User: The target is an anti-sigma factor antagonist from Bacteroidales.

Target sequence: MEIEILKEDNKLRIIPKGRLDTSAATEFDSKVASAGEKIDTDVEIDCHELEYISSSGLRSFISILKKARENDKKVTVNGLTPQLKSIFDMTGFSKLFNI

Starting nanobody, numbered sequentially: QVQLQESGGGLVQAGGSLRLSCAASGSIDDYVTMGWYRQAPGKQRELVAAIFGDIYKIYANSVKGRFTISRDNAANTVYLQMNSLKPEDTAVYYCNVVVLSPDREFEPYWGQGTQVTVSS

In silico complex, binder last:
């Protein structure tokens, strides 16, 4: 699992790559926390290279959303494969993240 | 396999309340989400409310502040308390459960639906 985090002027861009399984979710959370202890910009989670997501990975996305909303920031999720979009649809995450 | 038993629908006057209940049973112990969708005549099925795990709740904007979702984890039962009901809440309400299968796939299960009718 590789994770790329880019800080831009008014946007934090998070790019998970590969499989966001239970162990990878722990590393993902740690790297997001290291990029900024609070989320004070809008966030883009770019999933074009994301292949799999576990329930722990979904929880990590919720954690980002909660932190961003504490500062009235938006979280955008894009690039989901059809298979991952189906997971977001069936869990209600598509509604939650406006996909 | 998961079996879903819904109850609590019916006819109620506008401004009234109903409580929907859905018990989930079967050989699956790992429930990812439990919740409620609804479908009014001529409309698409839409999310009403869901619980992810034990702690995160999702609501449609149209029901926020009026509906409350809750879960009894010991009984794998999800409840929808519907207050301040409006005629536009009239729909068939479906229980929905998403589980993680042994193959690590997300699998949805649906109840048969219960009618909620709100008269003016």
């Amino acid at each position: 699992m590789e994770i790329e985090i880019l800080k831009e002027d008014n946007k934090l861009r998070i790019i998970p790559k590969g499989r966001l399984d239970t162990s990878a979710a722990t590393e993902f959370d740690s790297k997001v926390a290291s990029a900024g202890e609070k989320i004070d910009t809008d966030v883009e989670i770019d999933c074009h290279e994301l292949e799999y997501i576990s329930s722990s990975g979904l929880r990590s996305f919720i954690s980002i959303l909660k932190k961003a909303r504490e500062n009235d920031k938006k979280v955008t999720v894009n690039g989901l494969t059809p298979q991952l979009k189906s997971i977001f649809d069936m869990t209600g995450f598509s509604k939650l993240f406006n996909i | 396999q998961v079996q879903l038993q819904e109850s609590g629908g019916g006819l109620v006057q506008a401004g009234g309340s109903l409580r929907l209940s859905c018990a989930a049973s079967g050989s699956i112990d790992d429930y990812v989400t439990m919740g409620w969708y609804r479908q009014a005549p001529g409309k698409q099925r839409e999310l009403v409310a869901a619980i992810f795990g034990d702690i995160y709740k999702i609501y449609a904007n149209s029901v926020k502040g009026r509906f409350t979702i809750s879960r009894d984890n010991a009984a794998n039962t999800v409840y929808l308390q519907m207050n301040s009901l409006k005629p536009e809440d009239t729909a068939v309400y479906y229980c929905n459960v998403v589980v993680l299968s042994p193959d690590r796939e997300f699998e949805p299960y649906w109840g048969q639906g219960t009618q909620v009718t709100v008269s003016s």

All structures and changes in binding here are computed rather than measured.

Imagine the binder with Pro108Val in CDR3. How would its affinity compare?

Reply: Lower predicted affinity. Pro108 rests against the target's Met90, whereas valine only grazes it, and the binder's Val98 loses Met90 too. The proline ring may help hold this patch together.

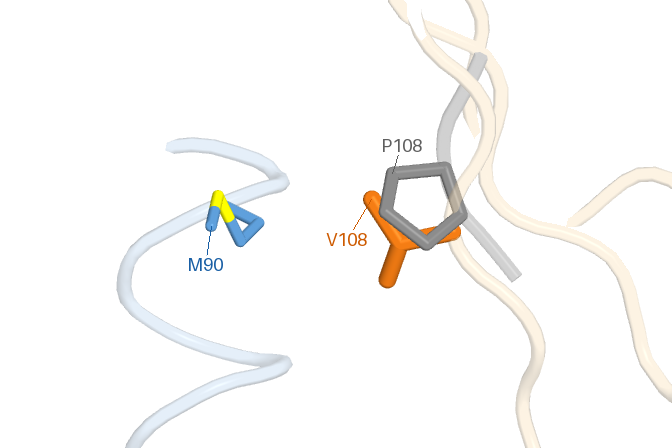
Pro108Val beside target Met90, with the old side chain gray, the new one orange and target residues blue. The close-ups each come from a single predicted structure, whose polar contacts are dashed; the text follows the consensus of the predictions, so the two can differ.

User: Does Asp54Leu in CDR2 help or hurt?

Reply: It is predicted to help. Asp54 has no stable contact, while leucine lies against the target's Arg59, probably along its nonpolar stem. The binder's Asp30 also gains a salt bridge to Arg59, although some packing is lost elsewhere. This design becomes the parent sequence.

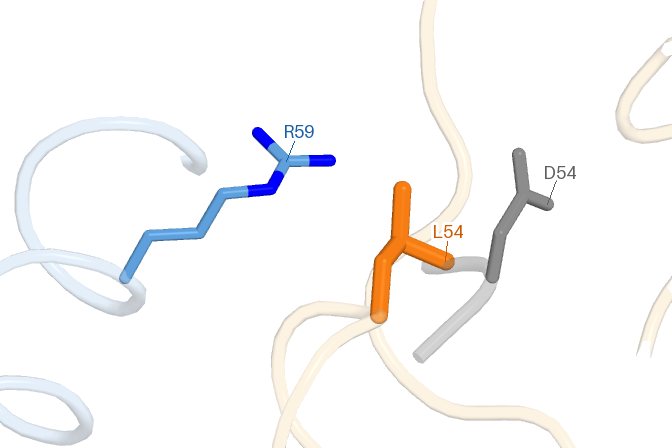
Asp54Leu with target Arg59.

User: Is Asp30Tyr in CDR1 affinity-enhancing, affinity-reducing or neutral?

Reply: Affinity-reducing, as modelled. Asp30 hydrogen-bonds to the target's Ser55 and pairs with Arg59. Uncharged tyrosine loses the salt bridge and only brushes Ser55, and the binder shifts position.

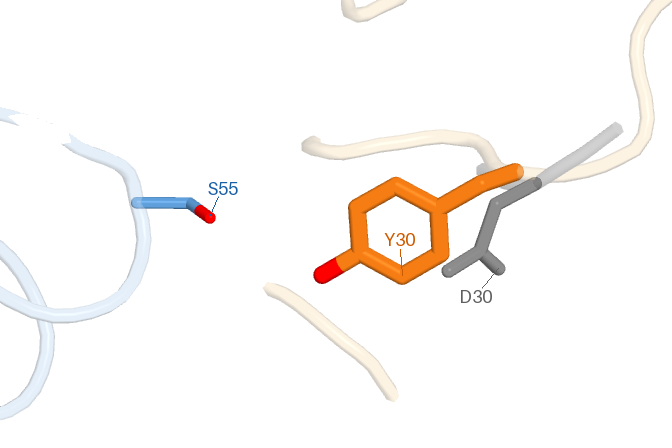
Asp30Tyr with target Ser55, the old binder overlaid on the new pose.

User: Can Pro108Asp out-bind the parent sequence?

Reply: No, it is predicted to fall far short. Proline contacts the target's Met90, but with aspartate no reliable binding arrangement emerges. A charge probably suits this nonpolar patch even less than valine does.

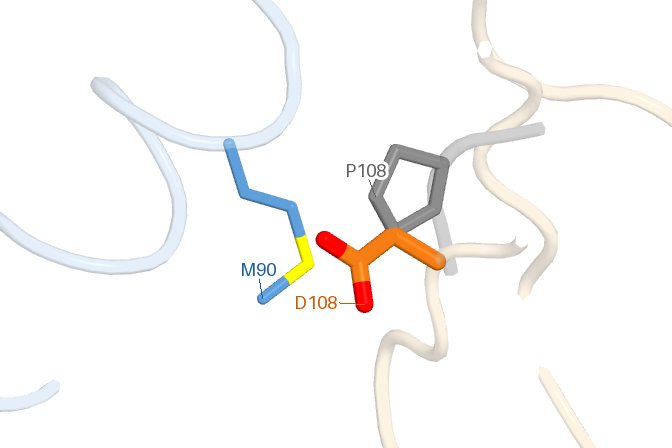
Pro108Asp with target Met90.

User: How would affinity compare with Gly53Glu in CDR2?

Reply: The predicted affinity is roughly unchanged. Glycine's backbone hydrogen-bonds to the target's Arg59. In a shifted pose, glutamate forms a salt bridge with Arg59 and a hydrogen bond to Ser55, but the binder's Asp30 loses those same interactions. One acid seems simply to replace another.

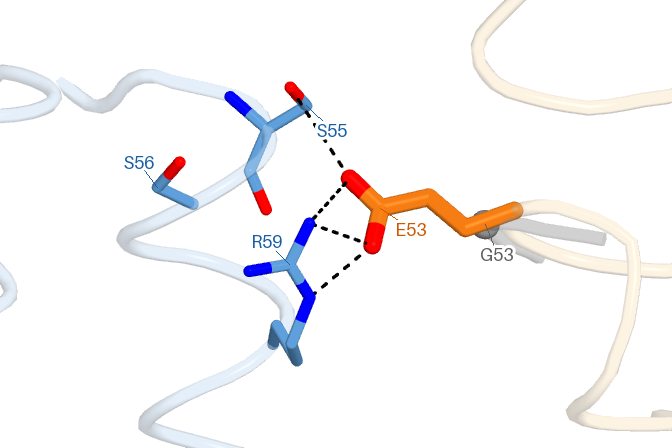
Gly53Glu with target Ser55 and Arg59, the old binder overlaid on the new pose.

User: Does Val98Thr in CDR3 help or hurt?

Reply: It hurts badly in the prediction. Val98 sits against the target's Met90 and Thr91, and the variant has no dependable pose. Threonine is similar in shape, so burying its hydroxyl is the likely cost.

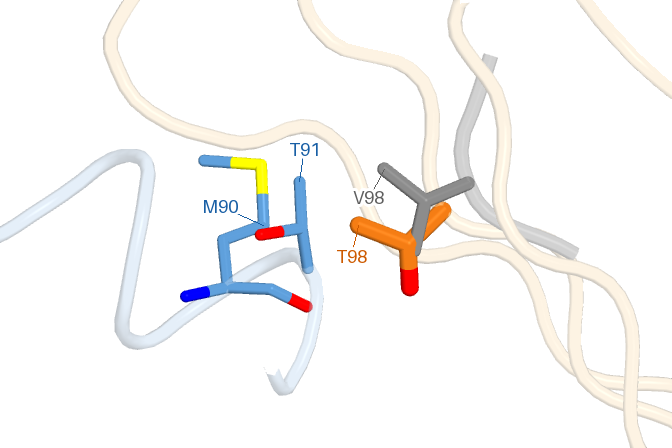
Val98Thr with target Met90 and Thr91, overlaid on the parent's pose.

User: How would you classify Ile55Ser in CDR2?

Reply: As affinity-reducing, by prediction. The binder's Ile55 touches the target's Ile62, while the small, polar serine makes no lasting contact.

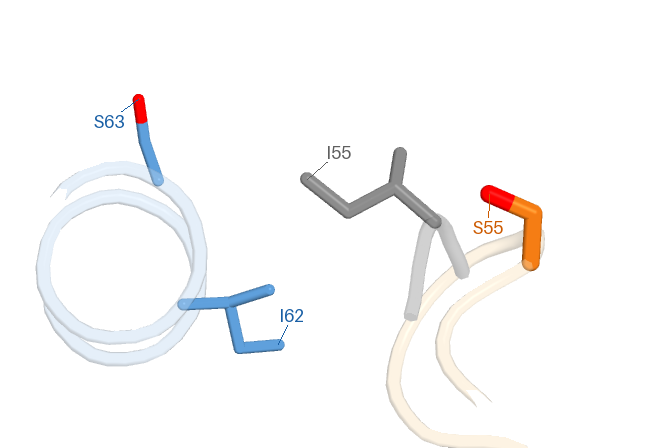
Ile55Ser with target Ile62 and Ser63.

User: Can Phe52Thr in CDR2 out-bind the parent sequence?

Reply: No, its predicted binding is far weaker. The ring covers the target's Ile62, Gly92, Phe93 and Leu96. Threonine keeps the last two and hydrogen-bonds to the backbone of Thr91, but apparently cannot fill this hydrophobic site. The binder's Asp30 also loses its salt bridge.

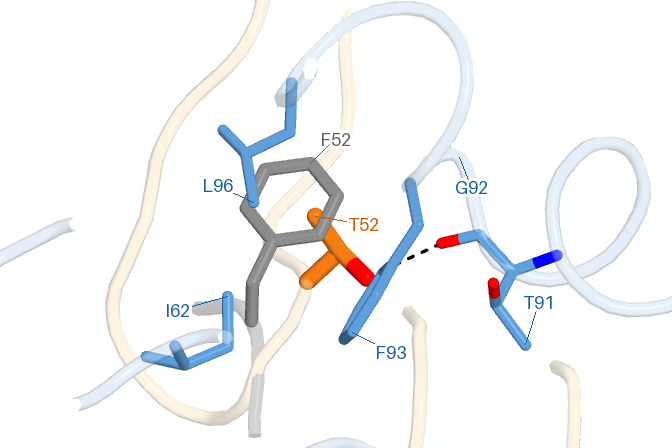
Phe52Thr with target Ile62, Thr91, Gly92, Phe93 and Leu96.

User: Suppose the only difference is Tyr56Trp in CDR2. What happens to affinity?

Reply: It is expected to drop sharply. Tyr56 nestles among the target's Ile62, Leu65, Lys66 and Leu96 and hydrogen-bonds to Arg69. Tryptophan yields no convincing complex, perhaps because it is bulkier and lacks the hydroxyl.

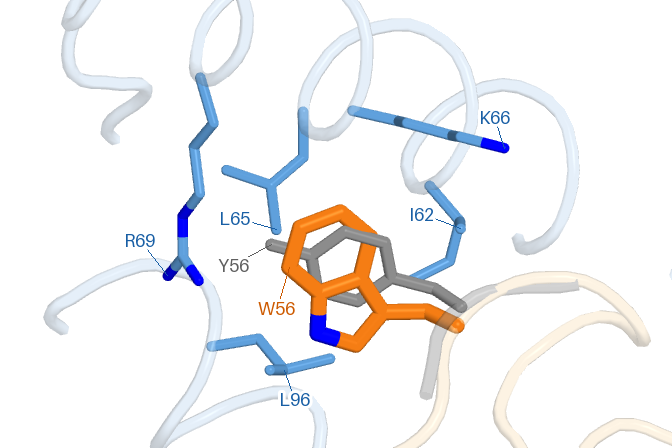
Tyr56Trp with target Ile62, Leu65, Lys66, Arg69 and Leu96.

User: Does Ile55Ala help or hurt?

Reply: It is predicted to hurt. Like serine, alanine loses the target's Ile62. Since alanine is nonpolar, the shared problem is probably a side chain too short to reach.

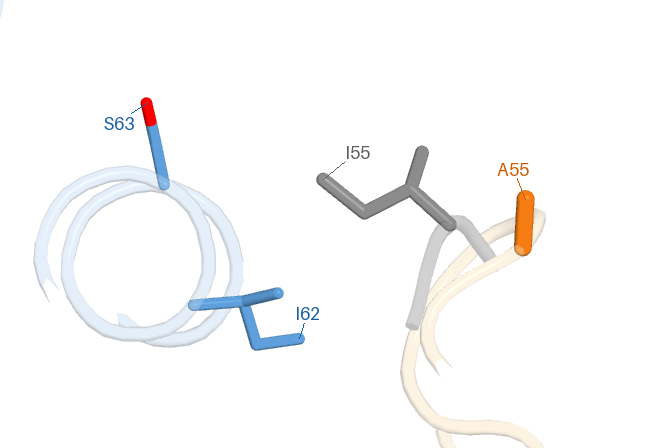
Ile55Ala with target Ile62 and Ser63.

User: Is Leu100Gln in CDR3 enhancing, reducing or neutral?

Reply: Affinity-enhancing, as computed. Leucine hardly reaches the target's Ser55, whereas glutamine hydrogen-bonds to its side chain and backbone and to the target's Tyr52. An amide seems well suited to this polar edge, even though the pose shifts and the binder's Asp30 loses its salt bridge. The mutation is carried forward.

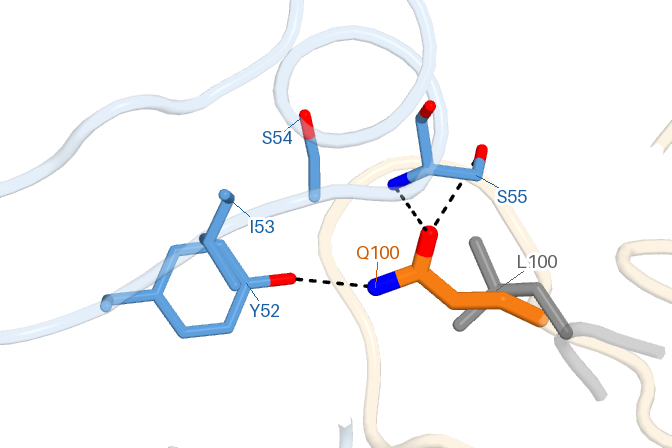
Leu100Gln with target Tyr52, Ile53, Ser54 and Ser55.

User: Can Ile58Tyr in CDR2 out-bind the parent sequence?

Reply: Yes, it is predicted to. Isoleucine contacts the target's Gly92 and Leu96, while tyrosine lies against Lys95 and Leu96, plausibly offering a broader surface. The binder's Thr33 also gains a hydrogen bond to the backbone of target Thr91. This design is the new parent sequence.

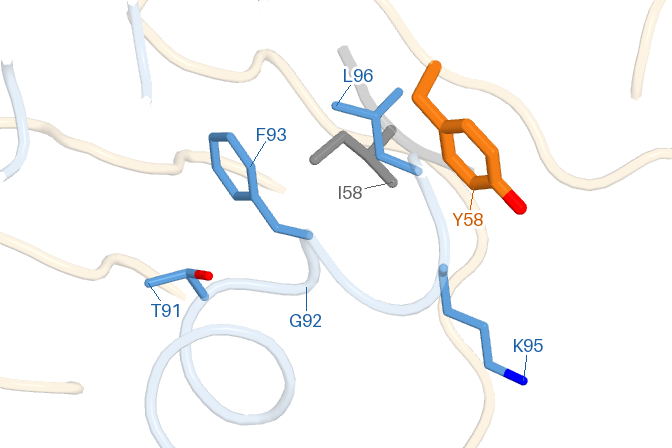
Ile58Tyr with target Thr91, Gly92, Phe93, Lys95 and Leu96.

User: How would affinity compare after Tyr58Phe?

Reply: Comparable, by prediction. Both rings contact the target's Lys95 and Leu96, suggesting that the ring matters more than the hydroxyl. Tyrosine stays.

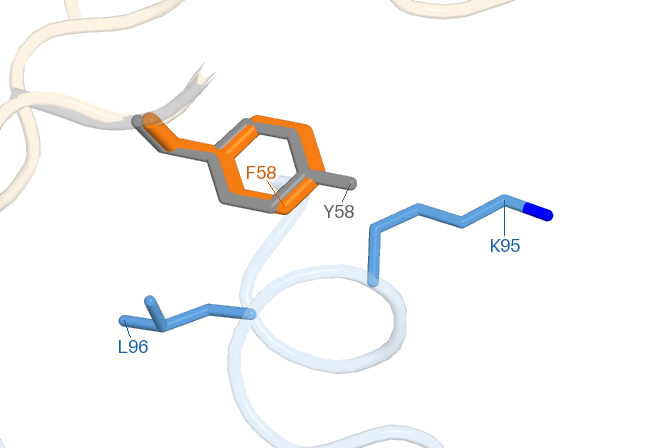
Tyr58Phe with target Lys95 and Leu96.

User: Does Arg104Lys in CDR3 help or hurt?

Reply: Neither, in the prediction. Both side chains are positive and only skim the target's Tyr52, so little changes.

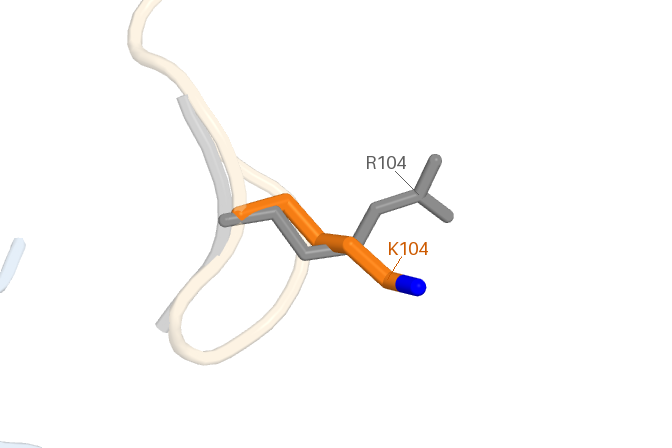
Arg104Lys, with no target residue close enough to be drawn.

User: How would you classify Gly53Pro?

Reply: It is predicted to enhance affinity. Glycine's backbone hydrogen bond to the target's Arg59 gives way to proline packing against Arg59, Ile62 and Phe93. The binder's Leu54 gains contacts with Arg59, Ile62 and Ser63, while its Ile55 leaves Ile62. Proline may both fill a gap and stiffen the loop, and it joins the parent sequence.

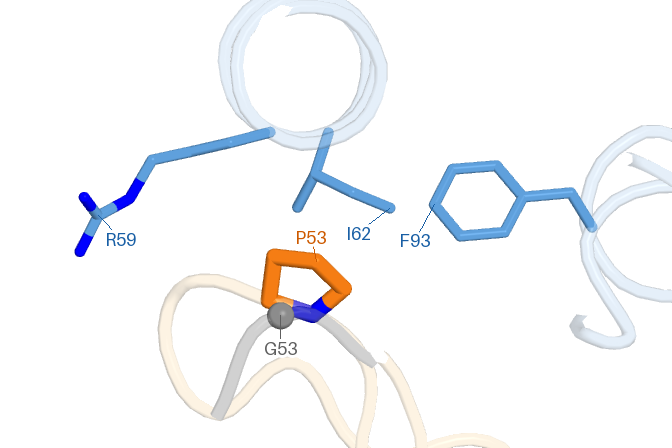
Gly53Pro with target Arg59, Ile62 and Phe93.

User: Can Phe106Tyr in CDR3 out-bind the parent sequence?

Reply: No, the prediction is a tie. Both rings contact the target's Ser54, Leu58, Ile87, Met90 and Thr91. Tyrosine adds hydrogen bonds to the target backbone from Ile53 to Ser55, which may only repay the cost of taking its hydroxyl out of water.

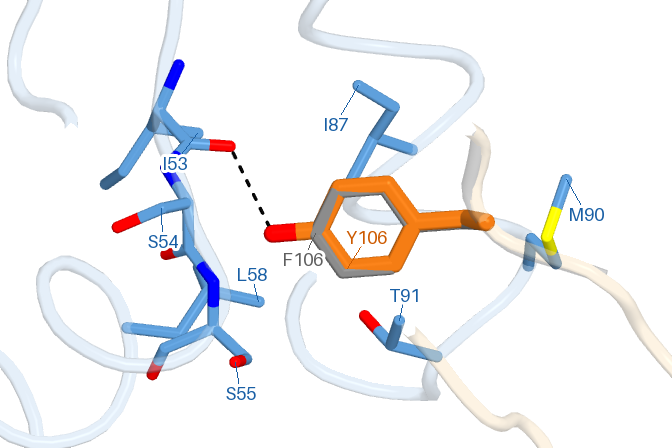
Phe106Tyr with target Ile53, Ser54, Ser55, Leu58, Ile87, Met90 and Thr91.

User: And how would affinity compare with Phe106Thr?

Reply: The predicted affinity is lower. Of the ring's partners on the target, threonine keeps only Met90, and the binder's Gln100 loses its hydrogen bond to target Tyr52. This pocket appears to need a large side chain.

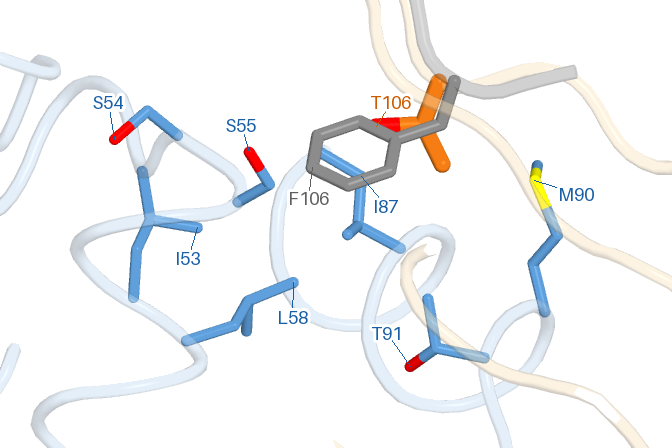
Phe106Thr with target Ile53, Ser54, Ser55, Leu58, Ile87, Met90 and Thr91.

User: Does Asp103Tyr in CDR3 help or hurt?

Reply: Neither, as modelled. Asp103 hydrogen-bonds to the side chain and backbone of the target's Thr22, while tyrosine finds no steady partner. The lost contacts do not explain the tie, though such bonds may be worth little at the rim. Aspartate stays.

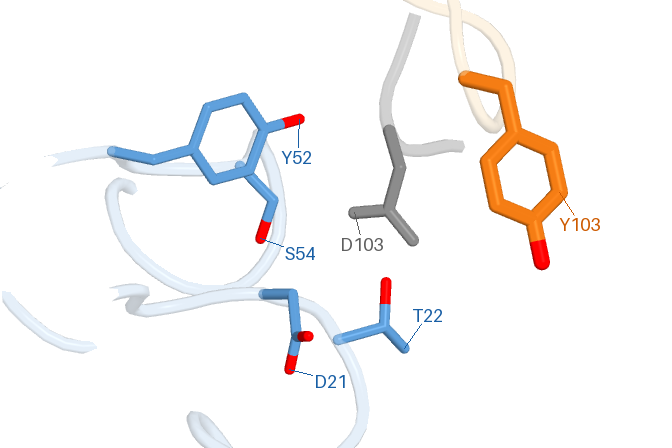
Asp103Tyr with target Asp21, Thr22, Tyr52 and Ser54.

User: Which design is best overall, and what does this target want from a binder?

Reply: The best carries Gly53Pro, Asp54Leu, Ile58Tyr and Leu100Gln. It is predicted to bind far better than the starting nanobody, with a confidently modelled interface.

Final sequence: QVQLQESGGGLVQAGGSLRLSCAASGSIDDYVTMGWYRQAPGKQRELVAAIFPLIYKYYANSVKGRFTISRDNAANTVYLQMNSLKPEDTAVYYCNVVVQSPDREFEPYWGQGTQVTVSS

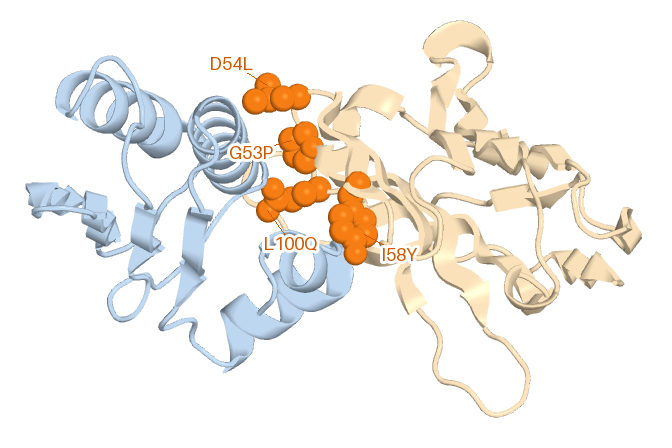
The final complex, with the target pale blue, the binder pale orange and the changed side chains as orange spheres.

The predictions favor close nonpolar packing on the target's helices. In the binder's CDR2, that means Phe52 over target Ile62, Phe93 and Leu96, Pro53 and Leu54 against target Arg59 and Ile62, and Tyr56 reaching target Arg69. Binder position 58 prefers an aromatic ring near target Leu96.

In CDR3, they favor Val98 and Pro108 around the target's Met90, with phenylalanine or tyrosine at 106 filling the pocket by target Leu58 and Ile87. The polar gain comes from Gln100, which hydrogen-bonds to the target's Tyr52 and Ser55. Binder positions 103 and 104 tolerate the changes tried.

They disfavor shrinking the binder's rings at 52 and 106, enlarging Tyr56 to tryptophan, and placing polarity or charge at 98 or 108. Shortening Ile55 or swapping Asp30 for tyrosine is also unfavorable, at least in parent sequences where those residues touch the target. Extra hydrogen bonds or salt bridges alone do not ensure a predicted gain.